The target is the Holliday junction resolvase RuvX from Candidatus Verstraetearchaeota.

Target sequence: MRALCVSNPLKVLRNEFFDFVVIGLDPGRRTGIAILADGELIEAYTVSEDELEREIAKILEDYPTHLIVFRIGKGTVPEKAILQIKRDERAKVEFVHEARMELPTKYRIKGLPKDARSALIIALSGAVGRPS

Starting nanobody, numbered sequentially along the chain: QVQLVESGGGLVRTGGSLRLSCAASGSISSSNRYKWYRQAPGLQREWIATISSIGYPSYASSVEGRFTGSRENEETVYLYLNNLEPEDTAVYYCEVHDRGTGNDYWGQGTQVTVSS

Structure prediction before any mutation:
């Protein structure tokens, strides 16, 4: 698979409620973003600094779930974006150190921009489970 | 300036198949997301598929298992329509969100007509 690898694309197909969603953010002049829903990598991309707040709003709108966790790596995210996230009752913010790790095979995508790859590692750098 | 053009629509019999294409002209960011919609006469426009920047597809339940979305590159995506039914008759639209600019672009639509 050149740059497109999905372990189970049918899980992404559901316009249903996700158990939980994790967003990795790699701050910078271009912010890397990775989105995992129920453990599946849905998106990995970059946005400009000027578009980050609008993109966060779209993410909060597009992923129905009880729990959405934003893991934010080293660097600065605009305060307004943080407040936007915190206004959503489902959302949690975690500041994480990017783990030194090899990506599991199921998350390896050829040609992924460096900042998007870092955001994916940030998303994977902590554990968030459902309460049991 | 980006323009989207859908193509591949037409008249087919029940049980037939079509491949729709959505092509962007101009410069578009690799950080983009395509969506497919359709609108039947007298009904509201319905979301049917999304294709992420990394090519992950998602589908509305109404088309799941029959339609397949795919990405060729930043500028071109496809929607494969299989096992078509008369209820699939609609104008099919694509939309791209360019995350590099924050802009949304829509195509003009392509007509799909499924006859008995």

Every structure and outcome here is a computational prediction, and none comes from an experiment.

Q: What does H97Y/R99M/T101S do in the binder's CDR3 loop?

A: It is predicted to boost binding and becomes the best design so far. Y97 keeps histidine's contact with target K58 and adds packing and a hydrogen bond with target E55. M99 gives up arginine's salt bridges to target E43 and E55 but stays against Y45. In the shifted pose, the backbones of M99 and S101 hydrogen-bond to target R54, and binder R33 pairs with target E43. No mutation can be credited alone.

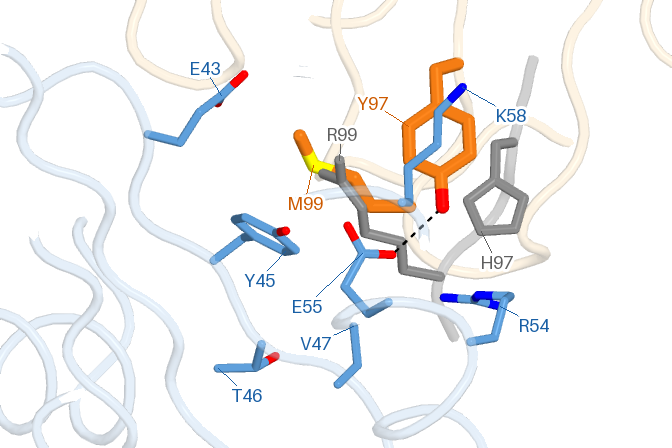
R99M and H97Y near target E43, Y45, E55 and K58, with old side chains gray, new ones orange and target residues blue. Each close-up shows one of several predicted models, with close polar atoms joined by dashes; the text goes by what most predictions agree on, which may be fewer bonds.

Q: How does S52G, in CDR2, fare?

A: This candidate is predicted to be very harmful. Serine hydrogen-bonds to the backbone of target I42 and rests against I42 and E43, on a strand. Glycine has no side chain to offer, and the binder cannot be reliably placed.

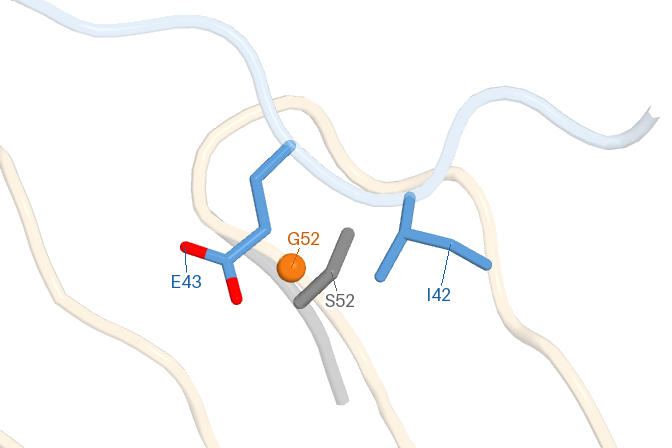
S52G beside target I42 and E43.

Q: What about S53A, next door?

A: Binding is predicted to diminish sharply, with no dependable pose. Binder S53 hydrogen-bonds to target E43 through backbone and side chain. Alanine removes only the hydroxyl, which suggests that its bond to the carboxylate matters.

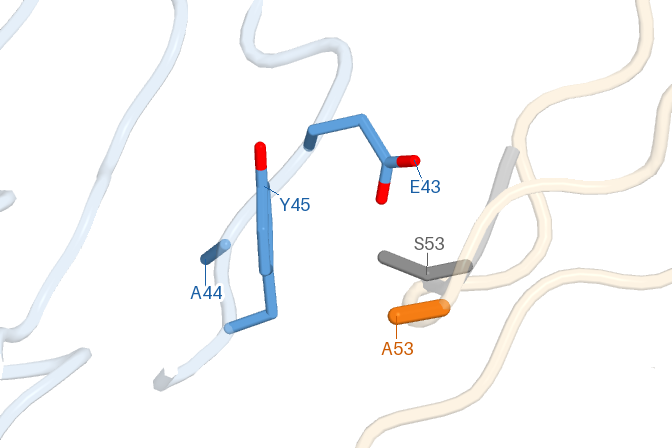
S53A beside target E43, A44 and Y45.

Q: What happens with R33Y/Y56N/M99W, spread across the three CDRs?

A: The set is predicted to be very harmful, leaving the binder's placement uncertain. Tyrosine cannot replace R33's salt bridges to target E43 and D62, asparagine removes a ring lying against target E40 and I42, and tryptophan may crowd target Y45. Any of these could be responsible.

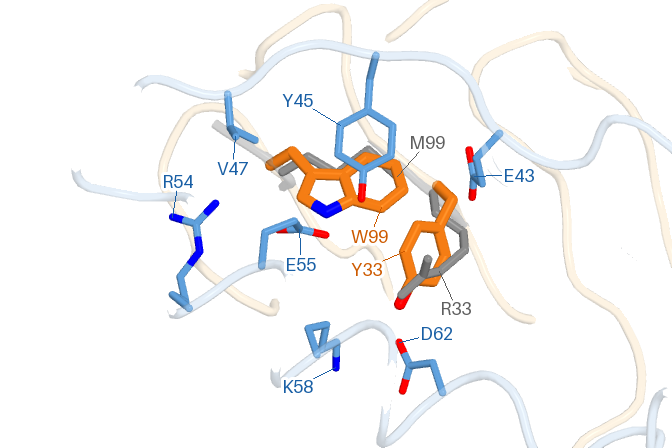
M99W and R33Y laid onto the earlier pose, near target E43, Y45 and D62.

Q: Suppose CDR2 takes three threonines, S52T/I54T/S58T?

A: They are predicted to diminish binding. T52 keeps serine's contacts, and T58 just grazes target R14. T54 gains hydrogen bonds to the backbone of target L41 and I42 but loses isoleucine's contact with I109. The cost may lie farther away, since the pose shifts and CDR3 loses its hydrogen bonds to target R54 and its salt bridge to K58.

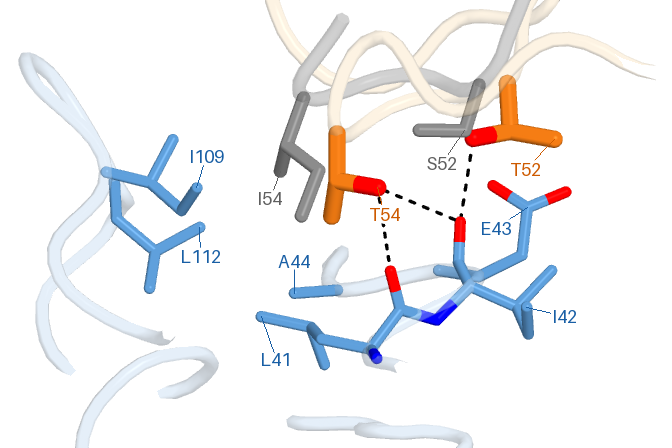
I54T and S52T near target L41, I42, E43 and I109.

Q: Does D104E, in CDR3, make a difference?

A: It is predicted to be harmless but no help, so D104 stays. Either acid forms a salt bridge with target K58, and the pairing seems to tolerate the extra length as the pose adjusts.

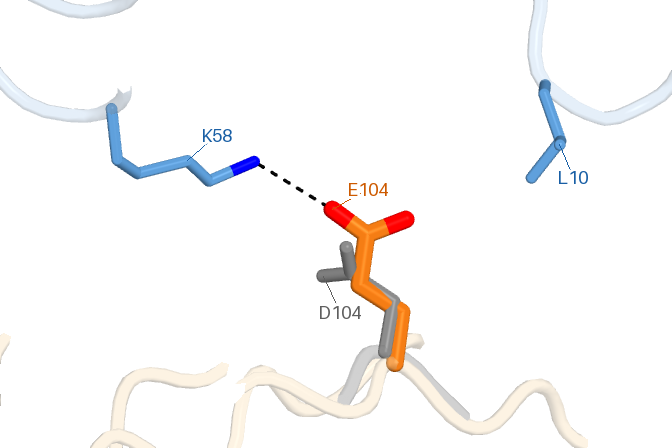
D104E near target K58 and L10.

Q: What comes of M99S, also in CDR3?

A: It is predicted to diminish binding greatly. Serine still touches target Y45 and keeps the backbone bond to target R54, but the pose moves and binder S101 loses its own bond to R54. Binder K35 gains a salt bridge to target D62. Methionine's long nonpolar chain plausibly covers the tyrosine ring better.

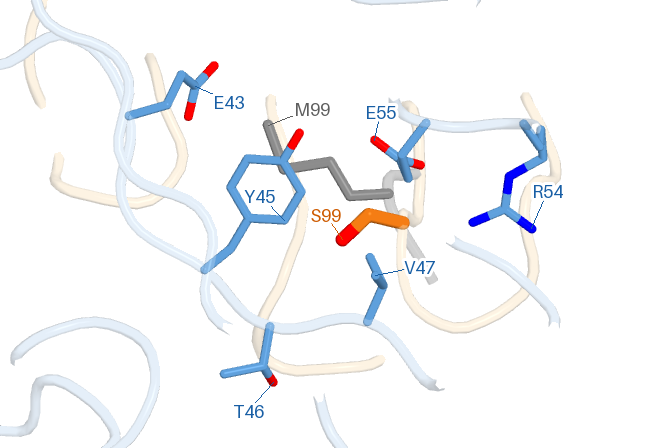
M99S near target E43, Y45 and R54.

Q: And M99P at the same position?

A: Proline is predicted to be very harmful, and no convincing complex emerges. Its ring shortens the side chain and constrains the backbone, which could disturb both the packing against target Y45 and the bond to target R54.

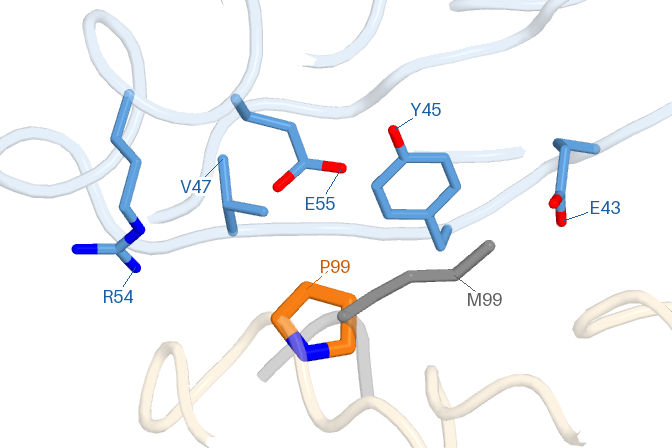
M99P near target Y45, V47 and R54.

Q: How does S31L/S52D/G100T, with a mutation in each CDR, turn out?

A: The candidate is predicted to be highly harmful and finds no settled pose. Binder S31 and G100 only skim the target beforehand. Aspartate at 52 would put a negative charge beside target E43, a reasonable suspect, though it is not tested alone.

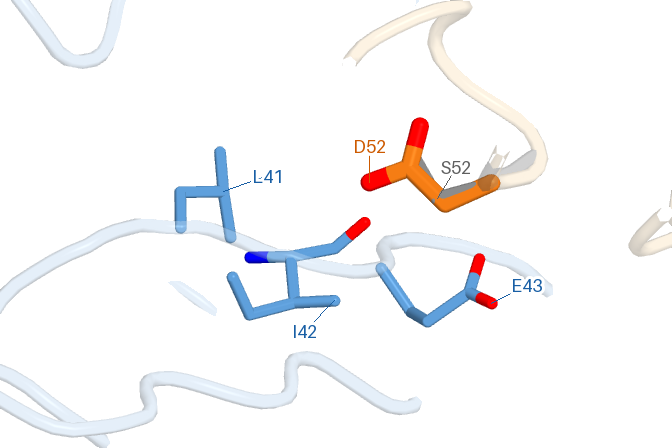
S52D laid onto the earlier pose, near target L41, I42 and E43.

Q: What does D98L do in CDR3?

A: It is predicted to boost binding greatly, giving a new best design so far. Neither aspartate nor leucine steadily touches the target, so direct contacts do not explain this. The pose shifts, bringing framework W47 against target E16 and binder I54 against target E43, while G100 takes over M99's backbone bond to target R54. Binder R33 and S52 lose contact with target E43. Perhaps leucine reshapes the loop, or shedding a negative charge suits this acidic surface.

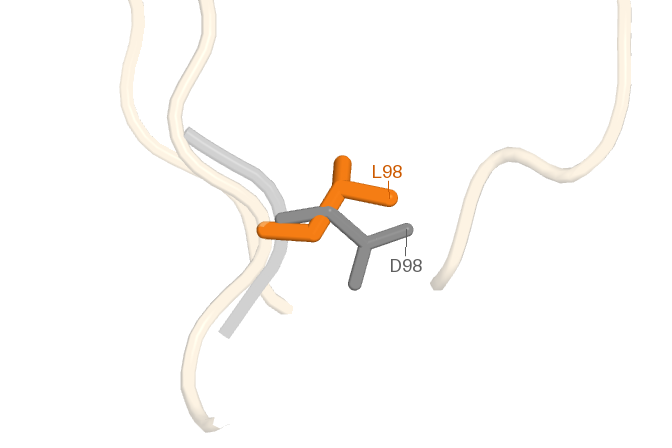
D98L, with no target residue close enough to be drawn.

Q: With L98 in place, how does S52G fare?

A: It is again predicted to be very harmful. The hydrogen bond to the backbone of target I42 disappears, and glycine merely brushes target E43. That bond appears to matter in this pose too.

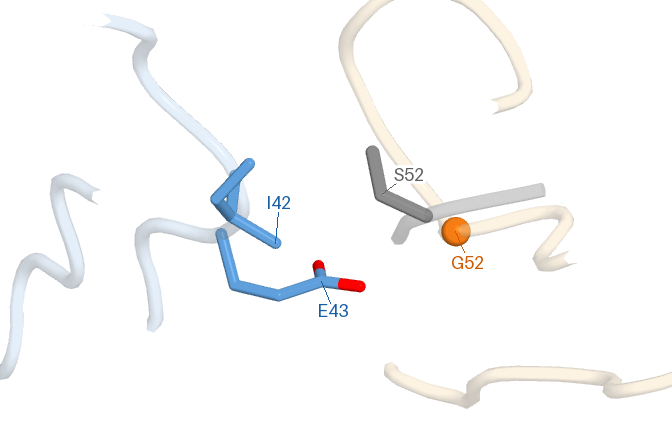
S52G next to target I42 and E43.

Q: What if tyrosines in CDR2 and CDR3 change together, as Y56F/Y97D?

A: Predicted binding diminishes steeply, and no pose can be trusted. Binder Y56 has only a glancing contact with target L41 at this stage, whereas Y97 lies against target E55 and K58. Replacing its hydrogen bond to E55 with a like charge seems the likelier cause.

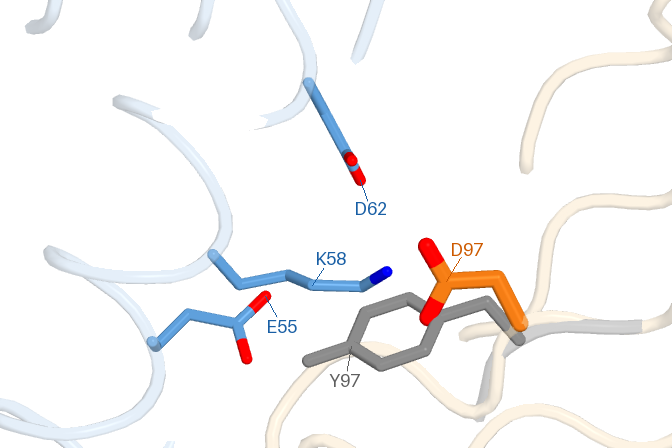
Y97D laid onto the earlier pose, near target E55, K58 and D62.

Q: Where does R33V/Y97N/G100A, in CDR1 and CDR3, lead?

A: The combination is predicted to be very harmful, with the complex left unresolved. Valine cannot keep the salt bridge to target D62, and asparagine lacks the ring that meets target E55 and K58. Alanine might strain the loop where G100's backbone bonds to target R54 and E55. These effects cannot be separated.

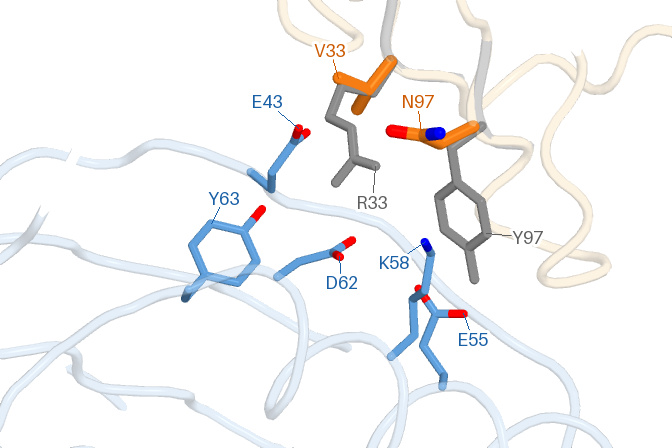
R33V and Y97N laid onto the earlier pose, near target E55, K58 and D62.

Q: What about one larger and one smaller CDR3 side chain, Y97W/M99A?

A: The pair is predicted to diminish binding severely. Tryptophan keeps a hydrogen bond to target E55 and contact with K58 but no longer lies against E55. Alanine touches target Y45 without reaching E43. As the pose moves, binder R33 gains salt bridges to target E43 and E55, while binder G100 and D104 lose their bonds to E55 and K58, respectively.

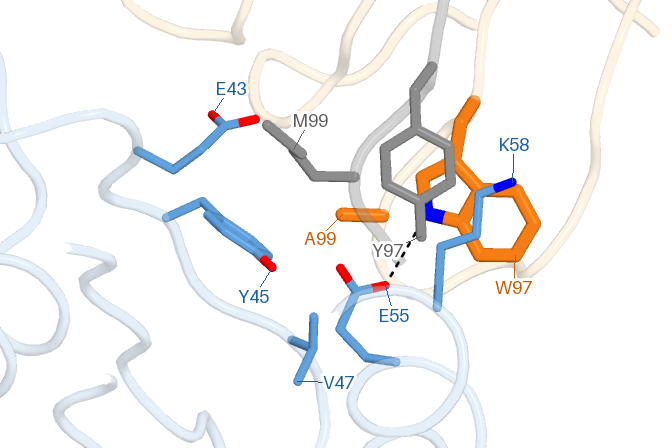
Y97W and M99A near target E43, Y45, E55 and K58.

Q: What happens when S52D/S53R/S101D adds charges to CDR2 and CDR3?

A: A strongly harmful effect is predicted, with no reliable placement. Binder S52 and S53 hydrogen-bond to target I42 and E43, where larger, charged groups may not fit. S101 binds target R54 through its backbone, so an acid there need not gain a salt bridge.

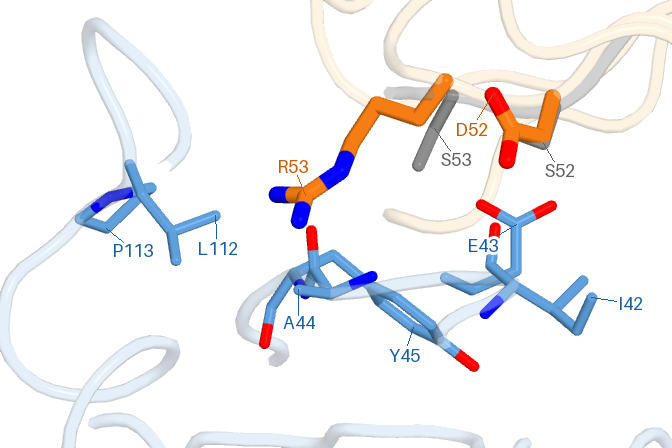
S53R and S52D laid onto the earlier pose, near target I42, E43, A44 and Y45.

Q: How does P57E/S101A, in the same loops, compare?

A: This candidate is predicted to be helpful and becomes the best design so far. Position 57 has no steady target contact before or after, and A101 loses serine's backbone bond to target R54. Meanwhile, binder S52 settles against target E43 and binder Y56 against target E40. Removing proline may let CDR2 sit better, but neither mutation is isolated.

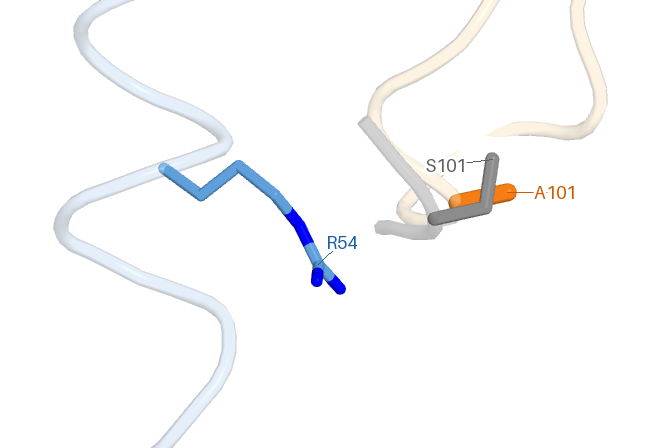
S101A beside target R54.

Q: What follows from R33K/K35Q/M99F, in CDR1 and CDR3?

A: Binding is predicted to diminish greatly. K33 preserves the salt bridge to target D62, and F99 still meets target E43 and Y45. Q35 trades faint contacts with target N15 and D62 for packing against P9. The shifted pose adds some contacts but separates binder W47 from target N15 and E16, and binder S52 from target E43, which may account for the loss.

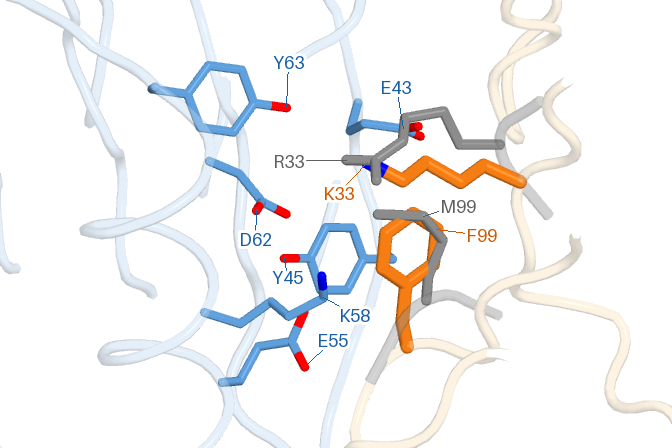
R33K and M99F near target E43, Y45 and D62.

Q: What does Y97E do alone in CDR3?

A: It is predicted to be very harmful. Glutamate gains a salt bridge to target K58 but gives up tyrosine's packing and its hydrogen bond to target E55, which may now repel it. The pose shifts, and binder W47 and S58 lose their hold on target E16.

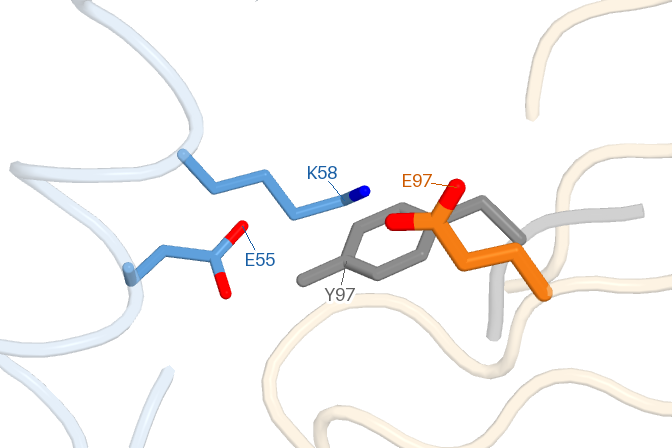
Y97E beside target E55 and K58.

The overall best design carries P57E/H97Y/D98L/R99M/T101A and is predicted to bind far better than the start, with a confidently modelled interface.

Final sequence: QVQLVESGGGLVRTGGSLRLSCAASGSISSSNRYKWYRQAPGLQREWIATISSIGYESYASSVEGRFTGSRENEETVYLYLNNLEPEDTAVYYCEVYLMGAGNDYWGQGTQVTVSS

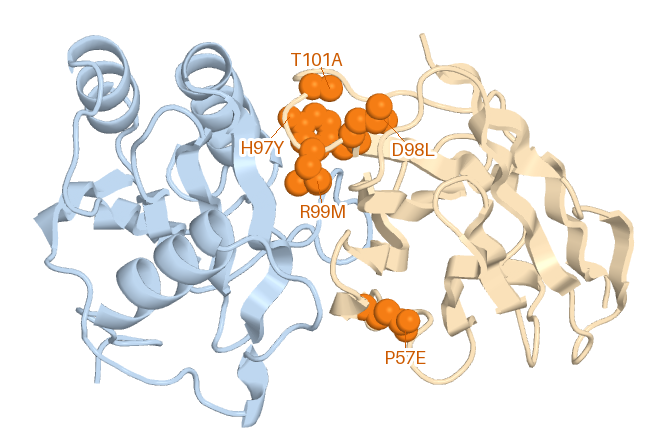
The whole final complex, with the target pale blue, the binder pale orange and side chains that differ from the start as orange spheres.

Along the target strand from E40 to Y45, the predictions favor small hydroxyl side chains at binder 52 and 53, bonding to the backbone of target I42 and to E43, with binder I54 and Y56 packed alongside. Binder 99 does best as methionine, long and nonpolar against target Y45.

On the target helix, they favor tyrosine at binder 97 against E55 and K58, while the binder's G100 backbone bonds to R54 and E55. Binder R33 and D104 supply opposite charges for target D62 and K58, and binder W47 and S58 meet the target loop around E16. Leucine is preferred to aspartate at binder 98, even without a steady contact.

The predictions argue against removing the hydroxyls at binder 52 or 53, placing an acid at 97, or putting serine or proline at 99. A new salt bridge or hydrogen bond is no assurance of better predicted binding when the pose gives up contacts elsewhere.